# A minibinder against an N-acetyltransferase from Lactobacillales

The starting design is a 74-residue minibinder that lays its second helix across strands and an adjoining helix of the target, an N-acetyltransferase from Lactobacillales. All structures and effects on binding described here are a model's predictions, plausible estimates rather than measurements.

Target: MKIAMGLLSFISDFKDFDRLNKLCEKYQNEDNRALYLWKDEDTENFIGVIGVEFDDEDVLVRQIAVNPSFRHEGIAHKMLDAVQEINRKKSLMGTLELTSILTHWKEAPK

Starting binder: EPIKLPLRNGYLYFKGNDVIFEDFSGSAINLSPEEALKKLEESEKYFAKKGKLSEKARYFFRQFRFALKDLIAQ

In silico complex, binder last:
Amino acid sequence: MKIAMGLLSFISDFKDFDRLNKLCEKYQNEDNRALYLWKDEDTENFIGVIGVEFDDEDVLVRQIAVNPSFRHEGIAHKMLDAVQEINRKKSLMGTLELTSILTHWKEAPK
Amino acid sequence: EPIKLPLRNGYLYFKGNDVIFEDFSGSAINLSPEEALKKLEESEKYFAKKGKLSEKARYFFRQFRFALKDLIAQ
Repeated sequence: MKIAMGLLSFISDFKDFDRLNKLCEKYQNEDNRALYLWKDEDTENFIGVIGVEFDDEDVLVRQIAVNPSFRHEGIAHKMLDAVQEINRKKSLMGTLELTSILTHWKEAPK
Repeated sequence: EPIKLPLRNGYLYFKGNDVIFEDFSGSAINLSPEEALKKLEESEKYFAKKGKLSEKARYFFRQFRFALKDLIAQ
């Protein structure tokens, strides 16, 4: 959880520790939520996180964060690809705040 | 700048913590999240019945529904 908290804190709303704690409690207590961590193979560090909520037909992406030092390397798209692969029977969608990245991801050549 | 969801009689969008319905004349009012969800569901049914609810539109309706339900749950 500490690794996920560090990555989630790159999201401005979760720089507030009380909000970050409440978010992490939801992932710990709600069975329909999951945190996926992305490990950089070269450095062995975790550099990204995706938080999702499962629905009957969808995987709702609620949080995406990538270490700022690794931005513009396509990491967010790679993470979304991996989450979709893990959940092949469902469609990925994003919250309103994530519309741009989810739209670009869906329109990107595979 | 805000994403606006086209409804039967106007647009629904968020402005900070406020939920705004703007009719086609440009008049805007605040709605409770519950009122907004009702309007959203009525418009979704209307467009579906008319065969005018594309996959992209269904996606946006689901996004707004989740956002409104989050506000109701707080």

On binder helix 2, Tyr59, Arg62, Gln63 and Phe66 surround target Met93, and Phe66 also touches target Leu60. Binder Phe14, Gln63 and Phe64 meet target Leu96, while binder Ile3 rests on target Thr99. Salt bridges join binder Arg62 to target Asp58 and binder Asp70 to target Arg62.

Each mutant carries replacements in the binder and is compared with the parent, the best design up to that point.

## Around target Met93, Leu96 and Thr99

F14E+Y59M underperforms in silico. In the parent, Phe14 on strand 2 covers target Leu96, and Tyr59 lies against target Met93 while hydrogen bonding to the Gly94 backbone. The mutant has no reliable pose. A charge beside leucine or the loss of tyrosine could each be responsible.

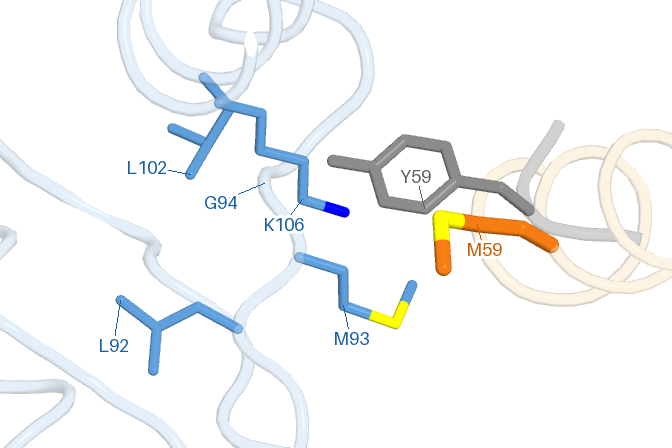
Y59M near target Met93 and Gly94, with the old side chain gray, the new one orange and target residues blue. Dashes in these pictures mark polar contacts in a single prediction; the description keeps to bonds found in a majority of the models.

I3F also underperforms the starting design. Ile3, in the N-terminal loop, touches target Thr99, but with phenylalanine the model cannot place the binder with confidence. The ring may be too bulky here.

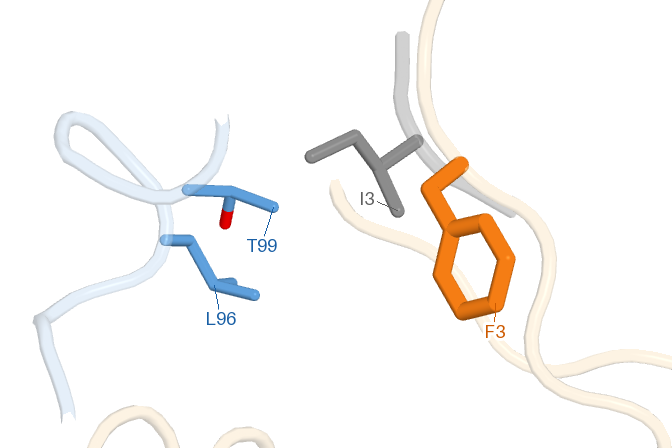
I3F beside target Leu96 and Thr99.

With Y59F alone, the mutant underperforms and its placement is uncertain. Phenylalanine keeps a ring to set against target Met93 but lacks the hydroxyl that reaches the Gly94 backbone, suggesting that this polar tip matters.

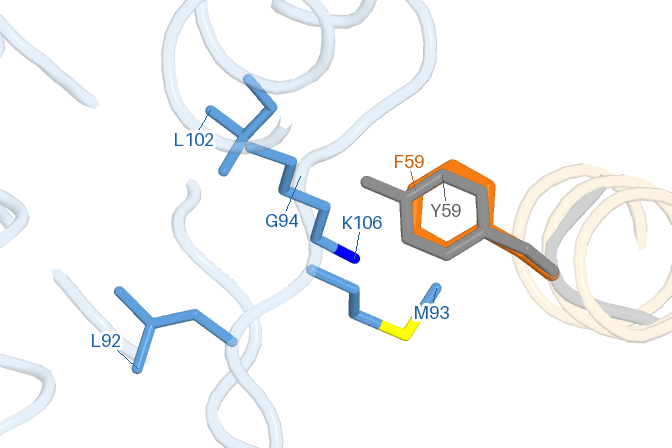
Y59F laid onto the parent's pose, near target Leu92, Met93 and Gly94.

F64L underperforms in silico, with no dependable pose. Leucine is still hydrophobic, but it may not reproduce the broad face that Phe64 offers target Leu96.

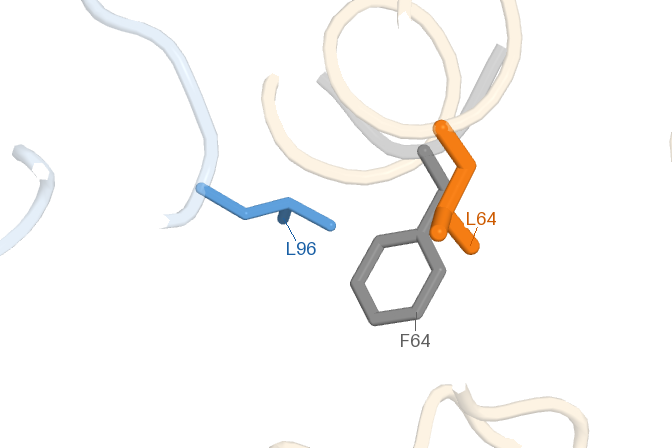
F64L beside target Leu96.

S27N+F66Y performs about level with the parent. Position 27, on strand 4, makes no lasting target contact with either side chain. Tyr66 keeps phenylalanine's contacts with target Leu60 and Met93 and adds hydrogen bonds to Asp55 and Asp58. The binder shifts, however: Tyr59 trades the target's Gly94 backbone for that of Leu92, and Gln63 leaves target Thr95 and Leu96. Gains and losses may cancel, and neither replacement is kept.

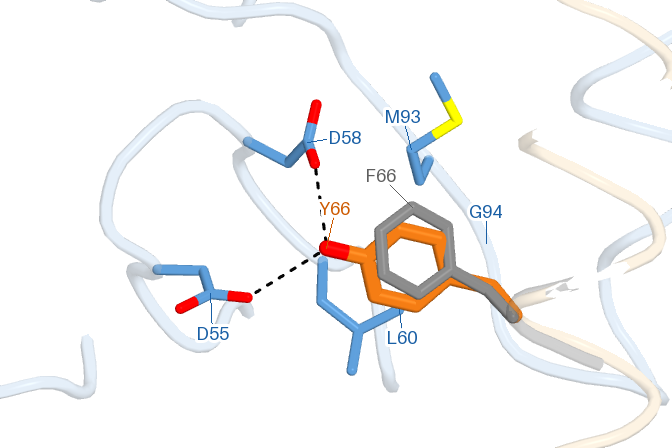
F66Y near target Asp55, Asp58 and Met93, with the parent laid onto the new pose.

The F64K mutant underperforms, and no trustworthy complex emerges. Lysine puts a flexible, charged chain where a ring meets target Leu96, probably a poor match for that nonpolar surface.

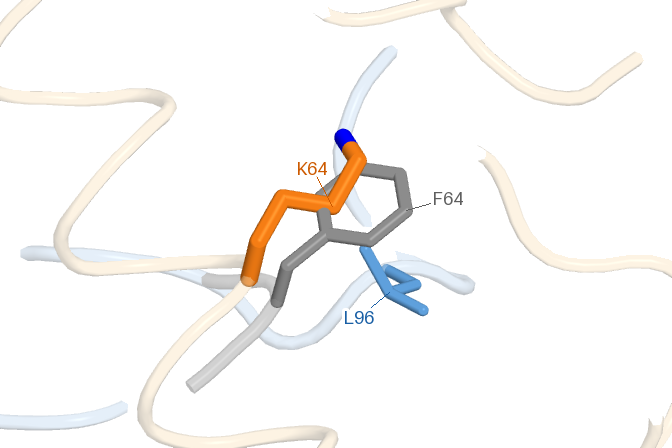
F64K next to target Leu96.

Q63N underperforms by a wide margin. Gln63 fits against target Met93 and Leu96 and hydrogen bonds to Thr99 and the backbone of Gly94 and Thr95. Asparagine offers the same amide on a chain one carbon shorter, yet yields no credible pose, so reach appears to matter.

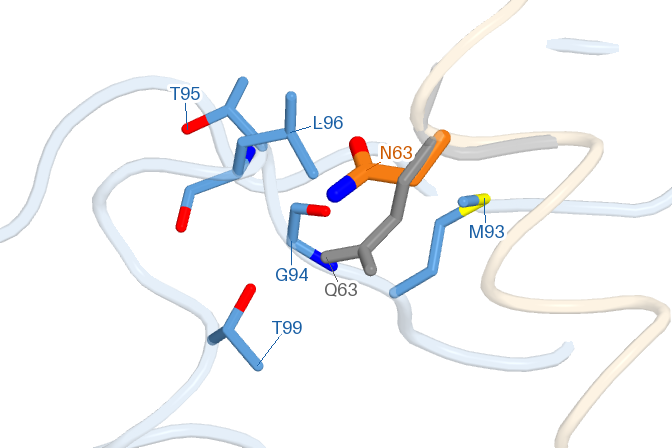
Q63N laid onto the parent's pose, near target Met93, Gly94, Thr95, Leu96 and Thr99.

## The N-terminal loop and helix 2

I3A+F66Y outperforms the starting design in silico and becomes the parent. The binder shifts, with Tyr59 again moving to the target's Leu92 backbone and Tyr66 hydrogen bonding to target Asp58. Where Ile3 touched target Thr99, Ala3 nestles against Ser100 and Thr103, its backbone hydrogen bonding to Ser100. The backbone of binder Glu1 now bonds to target His104. Since F66Y brought no net gain alongside S27N, a small residue letting the loop approach is a plausible explanation, although I3A is not tested alone.

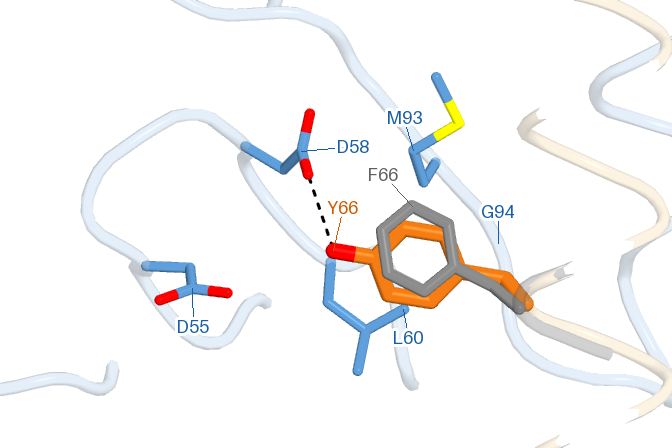
F66Y near target Asp58, Leu60 and Met93, with the parent laid onto the new pose.

A3Q+F64N underperforms this new parent. Gln3 still touches target Thr103 but loses Ser100, and Glu1 lets go of target His104. Phe64 lies on target Thr99 in the parent, whereas Asn64 finds no stable partner. Either replacement could explain the decline.

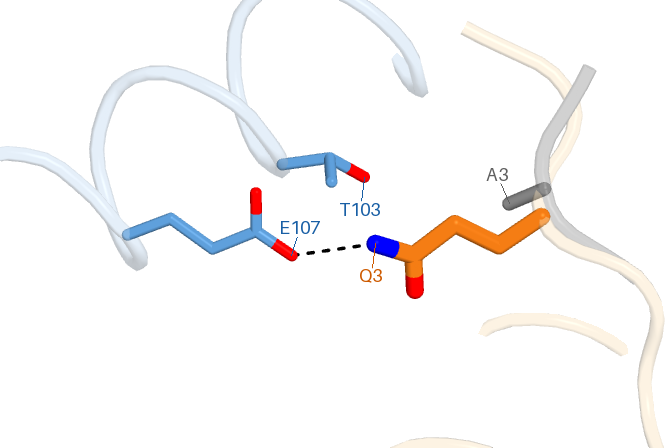
A3Q near target Thr103 and Glu107, with the parent laid onto the new pose.

F64M+D70G underperforms heavily, leaving the pose in doubt. It removes both the ring on target Thr99 and Asp70, which in this parent touches target Leu96 and hydrogen bonds to its backbone. Glycine may also loosen helix 2, but the effects cannot be separated.

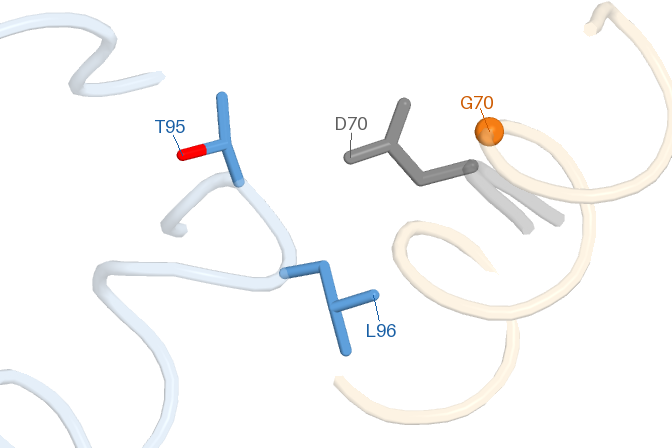
D70G beside target Thr95 and Leu96.

## The rim of the interface

N17K makes little difference in silico and is not kept. Asparagine and lysine both only graze target Leu96 from this loop, consistent with a peripheral position.

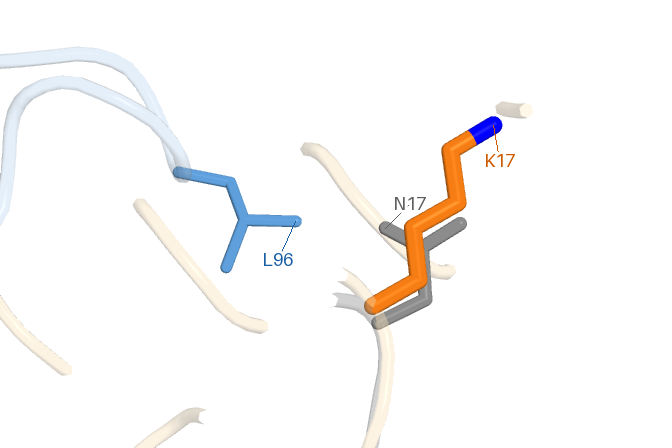
N17K near target Leu96.

The P2Y+K56L mutant underperforms. Pro2 brushes target Ser100 and His104, and Tyr2 brushes only Ser100. On helix 2, Leu56 touches target Lys106 as Lys56 does. Binder Glu1 loses its bond to target His104 and binder Phe60 its contact with Lys106, which may explain the decline without showing which replacement causes it.

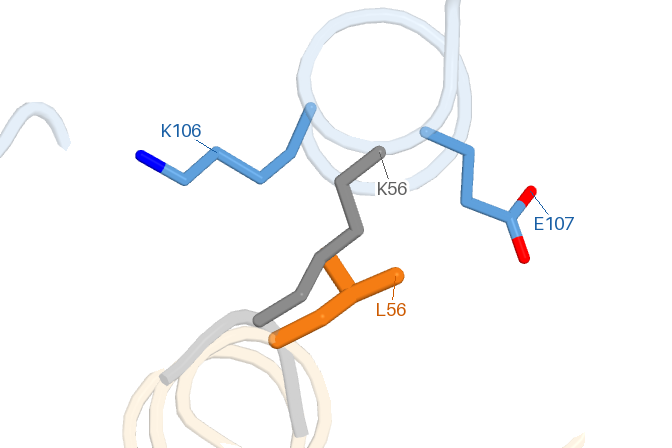
K56L beside target Lys106 and Glu107.

## Strand 2, the Asp58 salt bridge and the loops

F14S outperforms the parent by a large margin in silico and is carried forward. Phe14 simply leans on target Leu96 and Thr99. Serine still touches Leu96 but also hydrogen bonds to its backbone and to Thr99. Nearby, Gln63 exchanges the target's Gly94 backbone for Thr103, Phe64 returns to target Leu96, and Ala67 meets target Thr95. A small, neutral hydroxyl apparently allows a closer fit, which the longer, charged glutamate tried earlier may not.

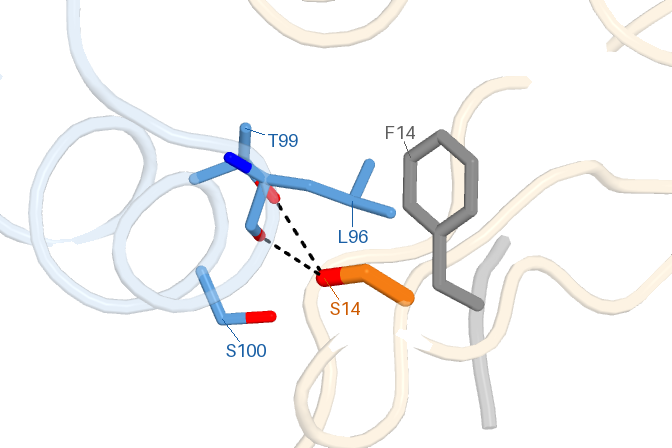
F14S beside target Leu96, Thr99 and Ser100.

Binder R62K underperforms. Lysine retains the salt bridge to target Asp58 and adds contact with Met93, so the contacts do not explain the result. Arginine's flat guanidinium group may simply pair better with the carboxylate.

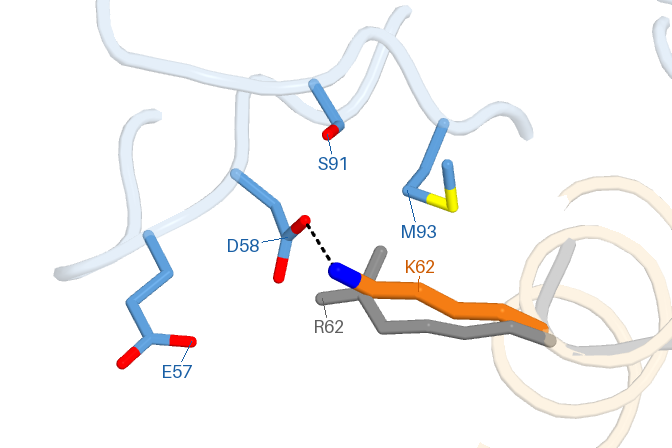
Binder R62K near target Glu57, Asp58, Ser91 and Met93.

Tried on the current parent, N17K again leaves performance essentially unchanged and is dropped. Asn17 only skims target Leu96 and Glu97, while lysine lies against Glu97 and forms a salt bridge with target Asp13. Such an ion pair at the rim may be too exposed to add much.

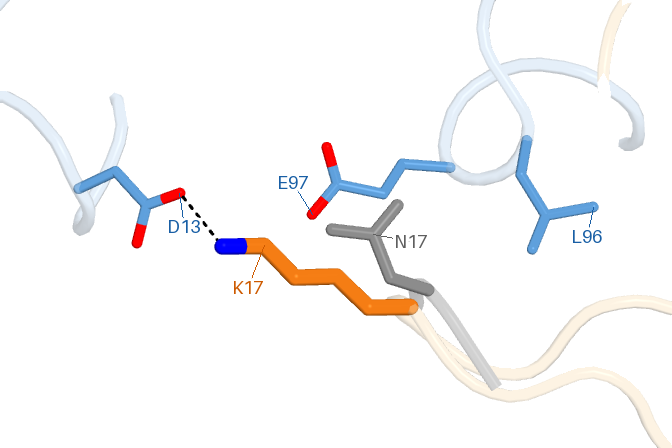
N17K near target Asp13, Leu96 and Glu97.

A3V+N17K underperforms sharply. Lys17 makes the same salt bridge, and Val3 keeps alanine's contacts while adding target His104. However, binder Phe60 leaves target Lys106 and Glu107, and Gln63 swaps target Thr103 for the Gly94 backbone. Because N17K alone is neutral, suspicion falls on valine.

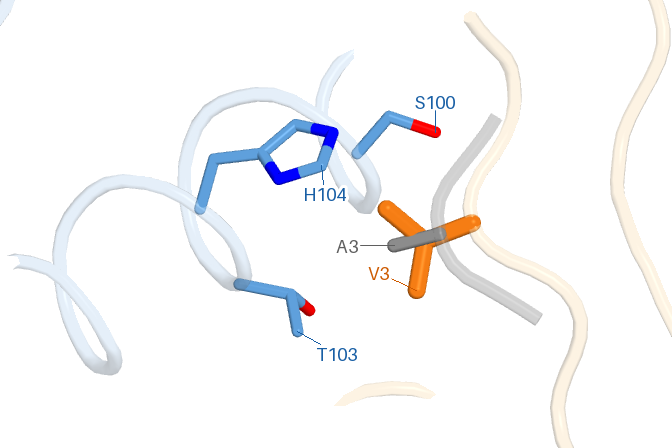
A3V, from the double mutant, beside target Ser100, Thr103 and His104.

A3V by itself underperforms by a wide margin too, so valine is enough to cause the drop. It again touches target His104, but Glu1 loses its hydrogen bond there, Ser14 loses its bond to target Thr99, and Phe60 leaves target Lys106. The branched side chain seems to wedge against the target helix and disturb neighboring contacts.

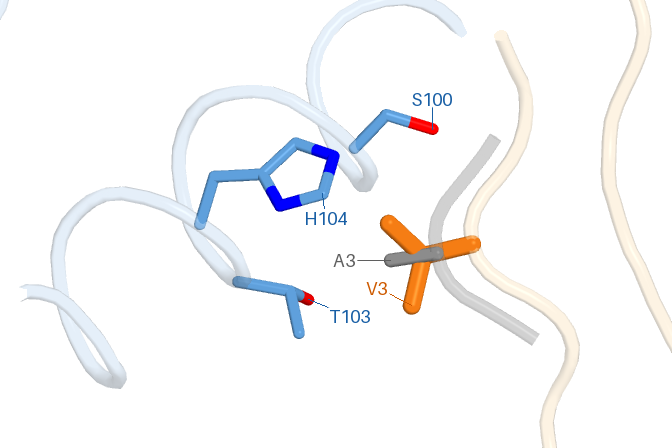
A3V alone beside target Ser100, Thr103 and His104.

## The whole interface

The best design is I3A+F14S+F66Y, which far outperforms the start in silico and has a confidently predicted interface.

Final binder: EPAKLPLRNGYLYSKGNDVIFEDFSGSAINLSPEEALKKLEESEKYFAKKGKLSEKARYFFRQFRYALKDLIAQ

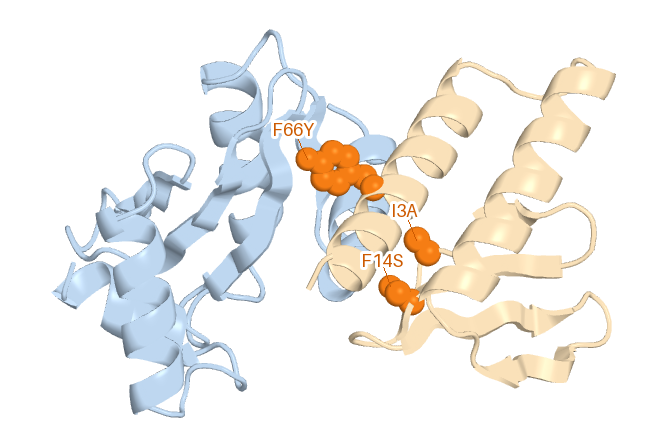
The final complex, with the target pale blue, the binder pale orange and side chains that differ from the start as orange spheres.

Against the target helix from Leu96 to His104, the predictions favor small side chains: alanine at binder position 3, whose backbone bonds to Ser100, and serine at 14, which bonds to Thr99 and the Leu96 backbone. Every mutant that introduces a residue larger than alanine at position 3 underperforms.

On helix 2, they favor longer and aromatic side chains. Tyr59 offers a hydroxyl to the target's Leu92 backbone, Gln63 spans target Met93 and Thr103, and Phe64 covers target Leu96. Tyr66 suits a site where nonpolar target Leu60 and Met93 adjoin acidic Asp55 and Asp58, though its own benefit is not isolated. Binder Arg62 pairs with target Asp58. Binder Phe60 on target Thr103, Lys106 and Glu107, and binder Asp70 opposite target Arg62, also belong to the interface, but neither is varied alone.

The predictions argue against even conservative replacements at binder positions 59, 62, 63 and 64, and against bulk at position 3. A salt bridge from position 17 brings no predicted gain.